The target was the OriC-binding nucleoid-associated protein from an unclassified Erwinia.

Target sequence: MTFLDYLMKFRKVSSAESLEKLFDHLHYSLNDDRDIILMYRAADHRRAELASGGRLYDPGRVPKTVWHYVA

Starting nanobody, numbered sequentially along the chain: QVQLVESGGGVVQTGDSLMLSCTVSGHIYSSALIGWFRQTPRKQREFVAAIYNSGRITIYGNSVKGRFTVSRDNAKNMVYLRMNSLKPEDTAVYFCAVSVIGYGYYDSVDGYFYWGQGTQVTVSS

Co-folded model of the target and the binder:
């Protein structure tokens, strides 16, 4: 699966609570380090979107200032 | 807010081992990187090692690979840097820092938003 594939999974939920439940499921079900890292990046991207009132950002296009919201 | 405090620095001899600790307070995600950097006077901070807060994956700079080990203890909110086979070239102030995935590379200071104050390591010949 690609980064975008994981991001689209996370975009199916609209709350921080639901996002973290999906993250936990994927975290324990994935075994390949490459997939885990892609999933981690996608989860952080979606956390940034939700912290920005649900604004969607293209891959690689989250502004630096928005990342401070995720911290 | 995230706060980090390094400890365990000191003066040791060439060939010695030393373990640094980083106490992390505040909430960070399992997907966050906790990194170790080092700095000597008149040089920029050099990447040493990093671990994801999940504990799953570690990353090492080329100059320390095989000699240093990064690890974490979830129950104590601690990250460790065990340094073996120390050389005078390892003399530096060592910093721990927390990153957010998606901005910069794991080995770039620009990707790390929270920093400790540093701990001095001095390796005598």
């Amino acid at each position: 699966m690609t980064f975008l594939d994981y991001l689209m999974k996370f975009r199916k939920v609209s709350s921080a609570e639901s996002l973290e439940k999906l993250f936990d499921h994927l975290h324990y079900s994935l075994n390949d380090d490459r997939d885990i890292i892609l999933m981690y990046r996608a989860a952080d991207h979606r956390r940034a979107e939700l912290a920005s009132g649900g604004r969607l950002y293209d891959p690689g296009r989250v502004p630096k200032t928005v990342w401070h919201y995720v911290a | 807010q995230v706060q980090l405090v390094e400890s365990g620095g000191g003066v040791v001899q060439t060939g010695d081992s030393l373990m640094l600790s980083c106490t992390v307070s505040g909430h960070i995600y399992s997907s966050a990187l906790i990194g170790w950097f080092r700095q000597t006077p008149r040089k920029q901070r050099e990447f040493v090692a990093a671990i994801y807060n999940s504990g799953r994956i570690t990353i090492y700079g080329n100059s320390v690979k095989g000699r240093f080990t990064v690890s974490r203890d979830n129950a104590k909110n601690m990250v460790y840097l065990r340094m073996n086979s120390l050389k005078p070239e390892d003399t530096a102030v060592y910093f721990c820092a927390v990153s957010v995935i998606g901005y910069g590379y794991y080995d770039s200071v620009d990707g790390y938003f929270y920093w400790g104050q540093g701990t001095q390591v001095t390796v005598s010949s």

All structures and binding outcomes described here came from computational prediction, and none was measured.

The first design carried p.Tyr29Arg in the nanobody's CDR1 and was expected to be a weaker binder than the starting sequence. Tyr29 had rested against Glu20, Arg47 and Val70 of the target. The arginine formed a hydrogen bond to the Val70 backbone and still touched Arg47, but this brought two positive charges together. Contacts elsewhere were both gained and lost. Repulsion may have contributed to the result, as may removal of the tyrosine itself, and the mutation was discarded.

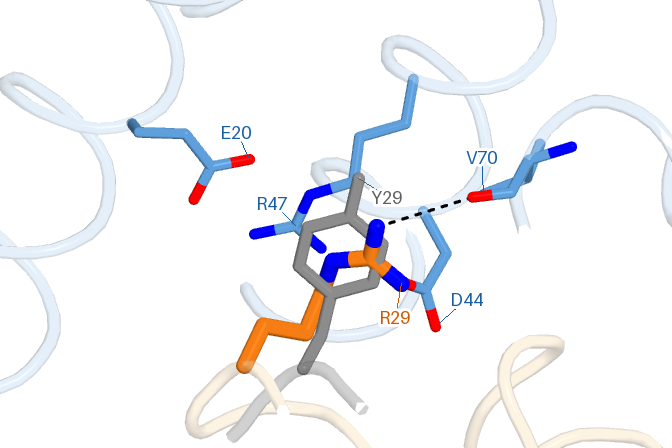
The p.Tyr29Arg mutation, with the old side chain in gray, the new one in orange, and target residues Glu20, Asp44, Arg47 and Val70 in blue. Each close-up shows one of several predicted models, with close polar atoms joined by dashes; some don't hold up in repeat predictions, and the text doesn't count them.

At the neighbouring CDR1 position, p.Ser30Arg gave a design expected to be a stronger binder. Serine had contacted only the target's Phe23. Arginine kept that contact and added a salt bridge to Asp24 on the same helix. Its long side chain can lay a hydrocarbon stem against an aromatic ring while presenting its charge to a carboxylate, which probably explained the gain. Although the binder's Tyr103 lost contact with the target's Lys64, this became the best design so far.

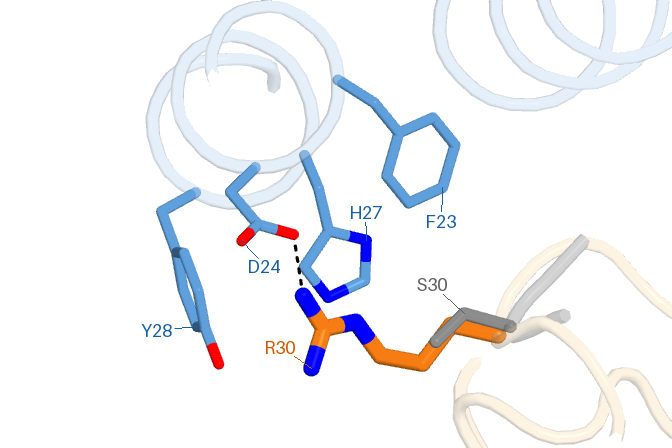
The p.Ser30Arg mutation with target residues Phe23, Asp24, His27 and Tyr28.

With Arg30 in place, p.Tyr29His was introduced, and the product was expected to be a weaker binder than the best design so far. Here the tyrosine had lain against the target's Glu20 and Arg47. Histidine retained Arg47, touched Val70 and hydrogen bonded to its backbone, but no longer contacted Glu20. The smaller ring apparently could not stand in for tyrosine, even with a new hydrogen bond, so Tyr29 stayed.

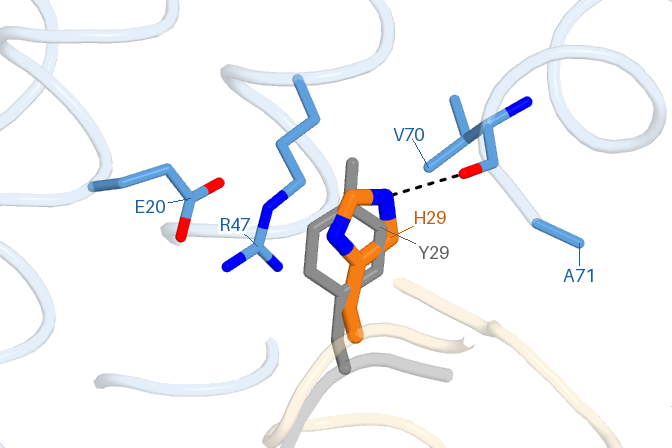
The p.Tyr29His mutation with target residues Glu20, Arg47, Val70 and Ala71.

In CDR3, p.Gly104Asn left the expected binding strength essentially unchanged. Glycine had only grazed the target's Arg41, and asparagine did no more. The position seemed to lie at the margin of the interface, where an added polar side chain found no partner. The mutation was not carried forward.

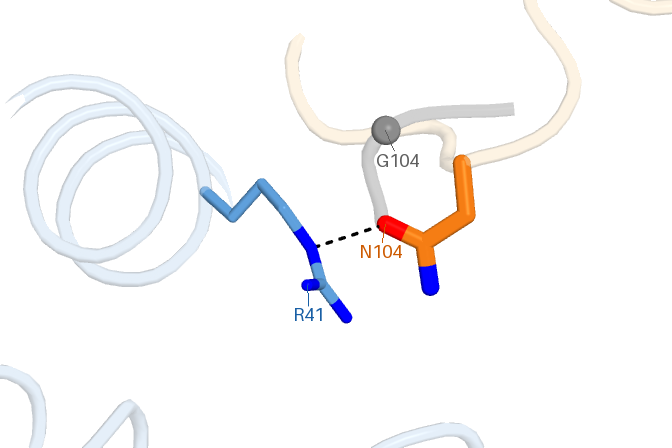
The p.Gly104Asn mutation with target residue Arg41.

The design bearing p.Ser54Asn in CDR2 was expected to be a much weaker binder. The serine had formed a hydrogen bond with the target's Tyr40, whereas asparagine merely leaned on that residue. Nearby, the binder's Arg56 lost its hydrogen bond to the backbone of the target's Leu30. Both serine and asparagine are polar, but the longer amide probably could not reproduce the geometry of the short hydroxyl and disturbed the loop around it. Ser54 was retained.

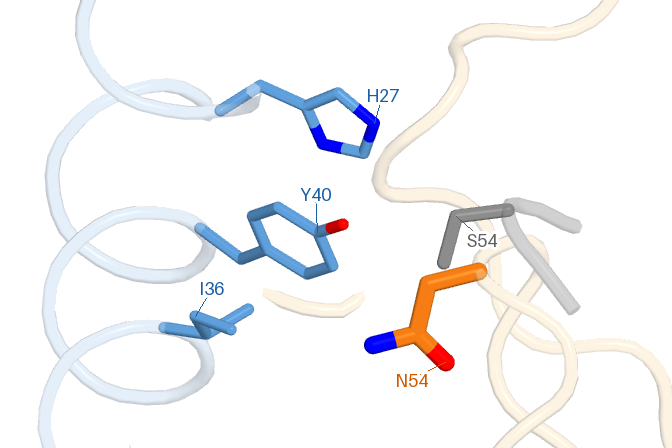
The p.Ser54Asn mutation with target residues His27, Ile36 and Tyr40.

Further along CDR2, p.Ile57Leu was predicted to be about as strong a binder as the best design so far. Isoleucine had sat against Asp33, Ile36 and Ile37 of the target. Leucine kept Asp33 and Ile37 but gave up Ile36, while the binder's Gly102 gained a backbone hydrogen bond to the target's Asp44. The exact shape of the side chain appeared to matter little here, and isoleucine was kept.

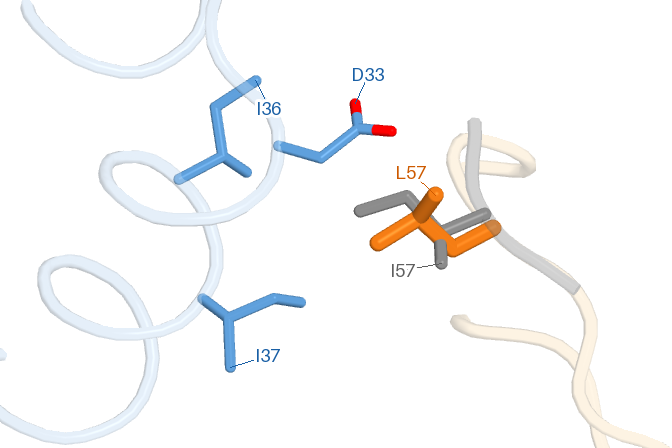
The p.Ile57Leu mutation with target residues Asp33, Ile36 and Ile37.

Another CDR2 mutation, p.Tyr52Asn, yielded what was expected to be a far weaker binder. The tyrosine had been in contact with the target's Ile37 and Tyr40, a surface well suited to a broad aromatic ring. Asparagine made no consistent contact with the target, and the nanobody adopted a different pose. This suggested that the ring helped set the orientation of the whole binder, and the design was set aside.

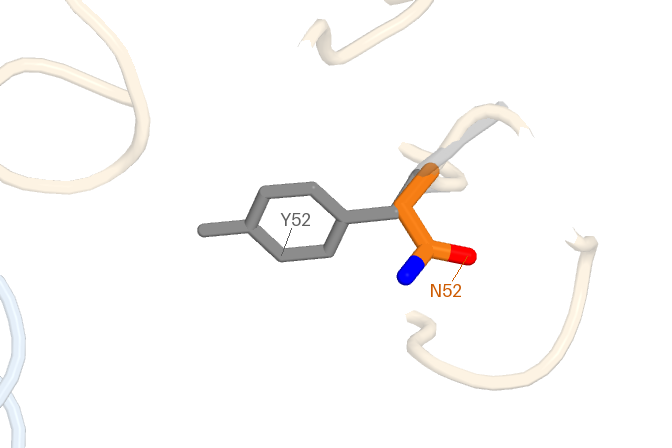
The p.Tyr52Asn mutation, with the previous binder superimposed on the new pose and no target residue near enough to be drawn.

A stronger binder was expected from p.Ser31Thr in CDR1. Serine had touched the target's Phe23 and Tyr40 and hydrogen bonded to Asp44 and Arg47, and threonine preserved all of these interactions. The binder's Ser54 also came to rest against the target's Tyr40. Threonine adds a methyl group while keeping the hydroxyl, so it may have filled the space by the aromatic rings more snugly, though the unchanged partners could not confirm this. The design, now holding Arg30 and Thr31, became the best so far.

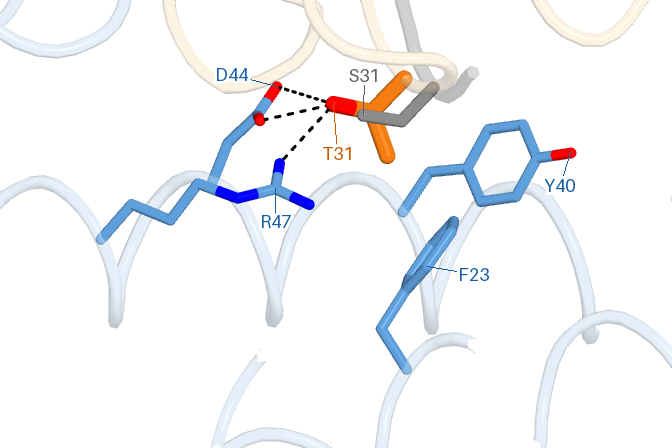
The p.Ser31Thr mutation with target residues Phe23, Tyr40, Asp44 and Arg47.

The same position was then changed by p.Thr31Lys, which was expected to make a much weaker binder. Threonine had bridged the target's aromatic and charged residues, but with lysine no reliable pose was obtained, so new contacts could not be assigned. A long, positively charged side chain plausibly did not fit a site that accommodated serine and threonine, particularly with the target's Arg47 so close. Thr31 remained.

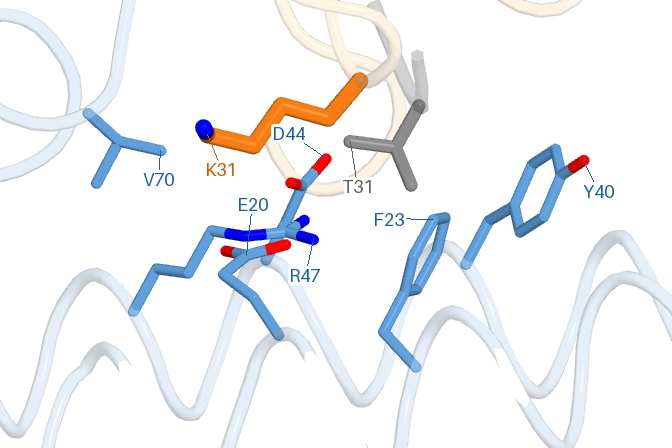
The p.Thr31Lys mutation with target residues Glu20, Phe23, Tyr40, Asp44, Arg47 and Val70.

When p.Tyr29Arg was tried on the design containing Arg30 and Thr31, the result was again expected to be a weaker binder. Tyrosine had been lying against the target's Arg47 and Val70. Arginine touched Val70 and bonded to its backbone, but once more placed a positive charge beside Arg47, and the binder's Tyr114 lost contact with the target's Ala71. The neighbouring mutations had evidently not made this site more receptive to arginine, and it was dropped.

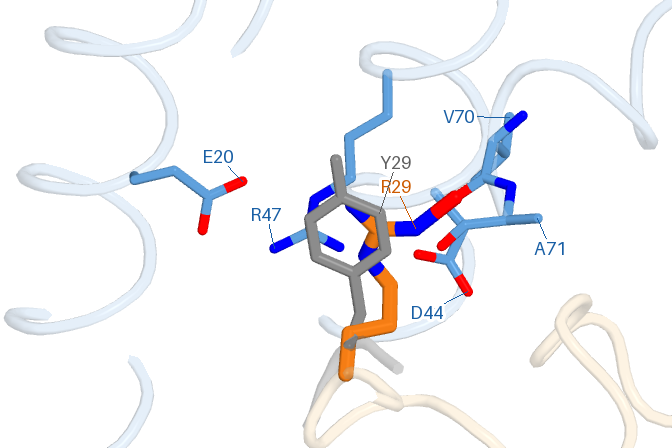
The p.Tyr29Arg mutation with target residues Glu20, Asp44, Arg47, Val70 and Ala71.

Shortening a CDR2 side chain with p.Ile57Val made no appreciable difference to expected binding. Like leucine, valine kept the target's Asp33 and Ile37 and lost Ile36. The binder's Arg56 also stopped resting on the target's His27. The Ile36 contact again appeared dispensable, but the mutation offered no advantage and was not adopted.

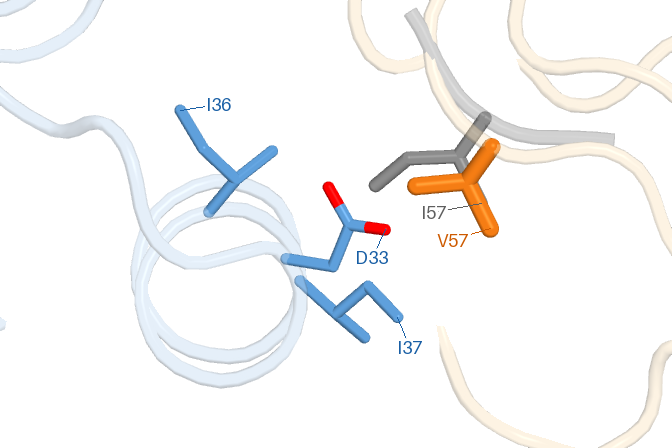
The p.Ile57Val mutation with target residues Asp33, Ile36 and Ile37.

The design with p.Ile57Lys was expected to be a weaker binder than the best design so far. Of the isoleucine's target partners, Asp33, Ile36 and Ile37, lysine kept only Ile37. It formed no salt bridge with Asp33, despite their opposite charges. One possible cost was an unpaired positive charge next to the binder's own Arg56, but the contacts did not establish a cause. Ile57 was left in place.

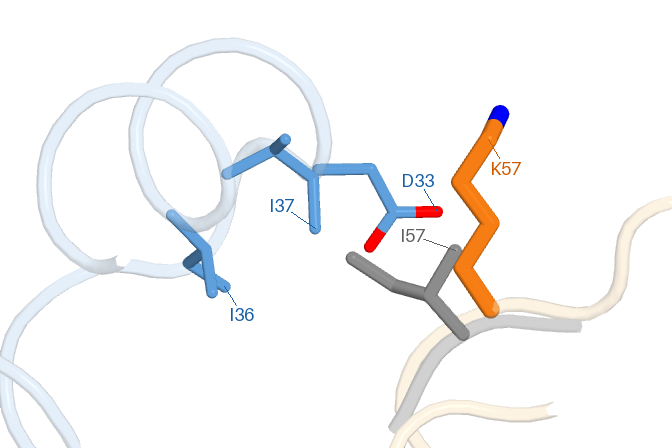
The p.Ile57Lys mutation with target residues Asp33, Ile36 and Ile37.

For p.Val100Ala in CDR3, the expectation was a binder of similar strength. Valine had contacted Trp67 and Ala71 near the target's C-terminus, and the shorter alanine reached only Ala71. The loss may have been tolerated because the binder's Tyr103 and Phe113 also covered Trp67. The best design so far kept its valine.

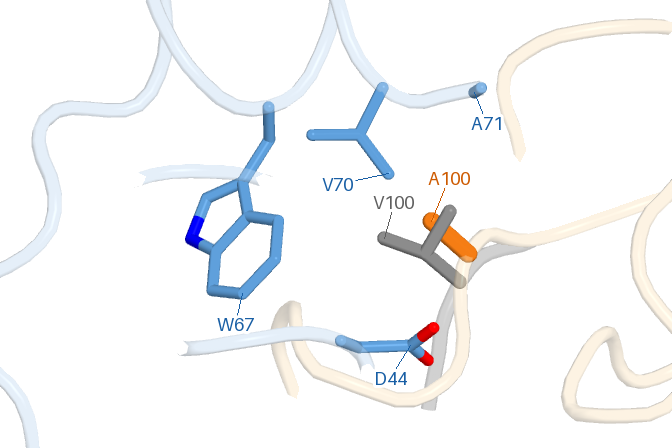
The p.Val100Ala mutation with target residues Asp44, Trp67, Val70 and Ala71.

Back in CDR1, p.Tyr29Phe produced a design expected to be a much weaker binder. Where tyrosine had lain against the target's Arg47 and Val70, phenylalanine only brushed Val70. The two residues differ by a single hydroxyl, so an aromatic ring alone was evidently insufficient. Arginine and histidine, both polar, had cost less, which hinted that a polar end helped seat this side chain. No hydrogen bond had been seen for the tyrosine, however, so the size of the loss was not fully explained. The mutation was rejected.

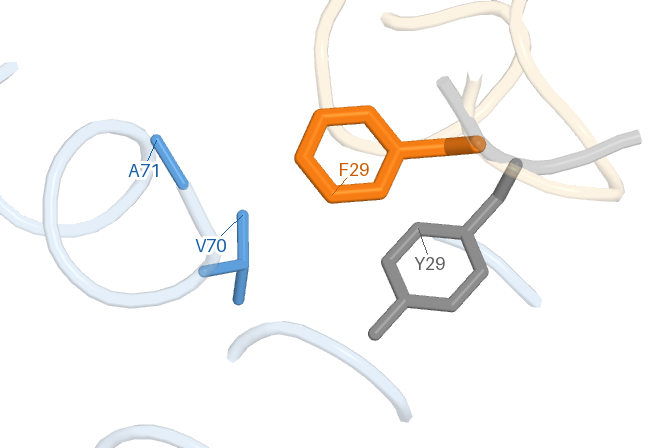
The p.Tyr29Phe mutation, with the previous binder superimposed on the new pose and target residues Val70 and Ala71 shown.

The CDR3 mutation p.Ile101Ala was expected to give a stronger binder. In the best design so far, Ile101 made only glancing contact with the target's Asp44, having lost the closer contacts it had in the starting design. Alanine restored these, nestling against Tyr40 and Arg41 and forming a backbone hydrogen bond to Asp44. In the same loop, Tyr114 gained a hydrogen bond to the target's His68, while Phe113 lost contact with that residue. The smaller side chain probably let the loop settle closer to the target helix. Ala101 joined Arg30 and Thr31 in the new best design so far.

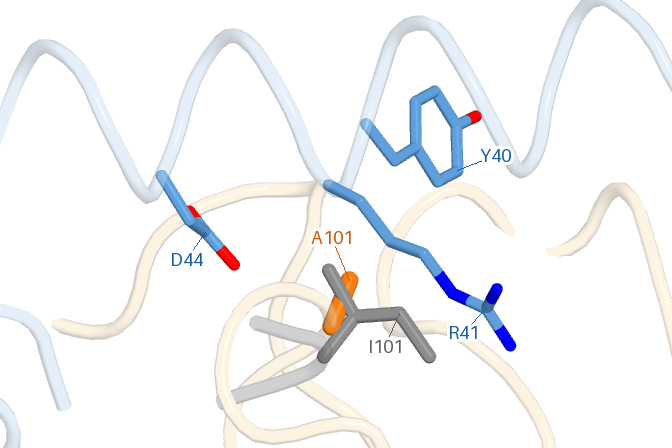
The p.Ile101Ala mutation with target residues Tyr40, Arg41 and Asp44.

On that background, p.Ile57Asp was expected to be neither a stronger nor a weaker binder. Aspartate gave up the isoleucine's packing against the target's Asp33, Ile36 and Ile37 and put a negative charge near Asp33. The binder's Arg56 meanwhile left the target's His27 and Leu30, forming a salt bridge with Asp33 and touching Ile36, and the binder's Phe113 regained the target's His68. These rearrangements may have offset the losses, which would explain why aspartate was tolerated where lysine was not. The mutation was not kept.

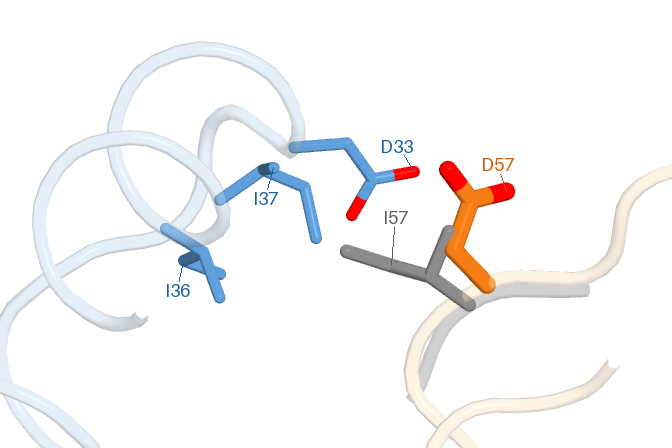
The p.Ile57Asp mutation with target residues Asp33, Ile36 and Ile37.

The best design overall combined p.Ser30Arg, p.Ser31Thr and p.Ile101Ala. It was expected to be a much stronger binder than the starting nanobody, and its interface was predicted with confidence.

Final sequence: QVQLVESGGGVVQTGDSLMLSCTVSGHIYRTALIGWFRQTPRKQREFVAAIYNSGRITIYGNSVKGRFTVSRDNAKNMVYLRMNSLKPEDTAVYFCAVSVAGYGYYDSVDGYFYWGQGTQVTVSS

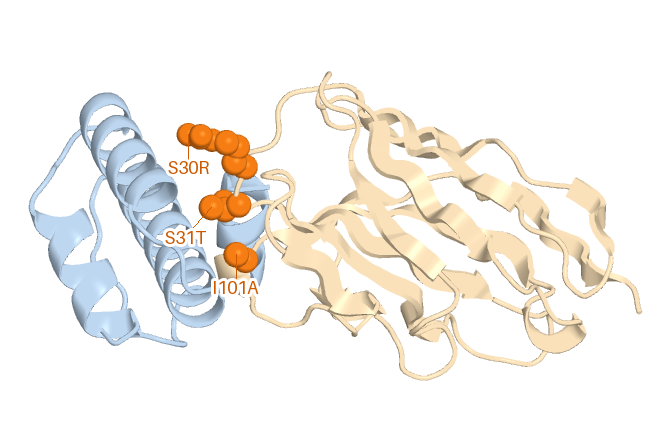
The whole final complex, with the target in pale blue, the binder in pale orange and the side chains that differ from the start as orange spheres.

Taken together, the predictions favored a binder fitted closely around the target's Phe23, Tyr40, Asp44 and Arg47. In CDR1, they favored tyrosine at position 29 against Arg47 and Val70, arginine at 30 to pair with Asp24, and a small hydroxyl-bearing residue at 31, preferably threonine, to bond with Asp44 and Arg47. In CDR2, they favored the aromatic Tyr52 and the short, polar Ser54, both engaging the target's Tyr40. In CDR3, alanine was preferred to isoleucine at 101, where the backbone bonded to the target's Asp44. The binder's Tyr103, Phe113 and Tyr114 covered the target's C-terminal region, and its Arg56 bonded to the target backbone at His27 and Leu30, but these positions were never varied.

Binder positions 57, 100 and 104 accepted some substitutions without predicted benefit. The predictions argued against replacing Tyr29, even with phenylalanine, against asparagine at 52 or 54, and against lysine at 31 or 57. Added positive charge was favored only where it found an acidic partner, and was disfavored beside the target's Arg47.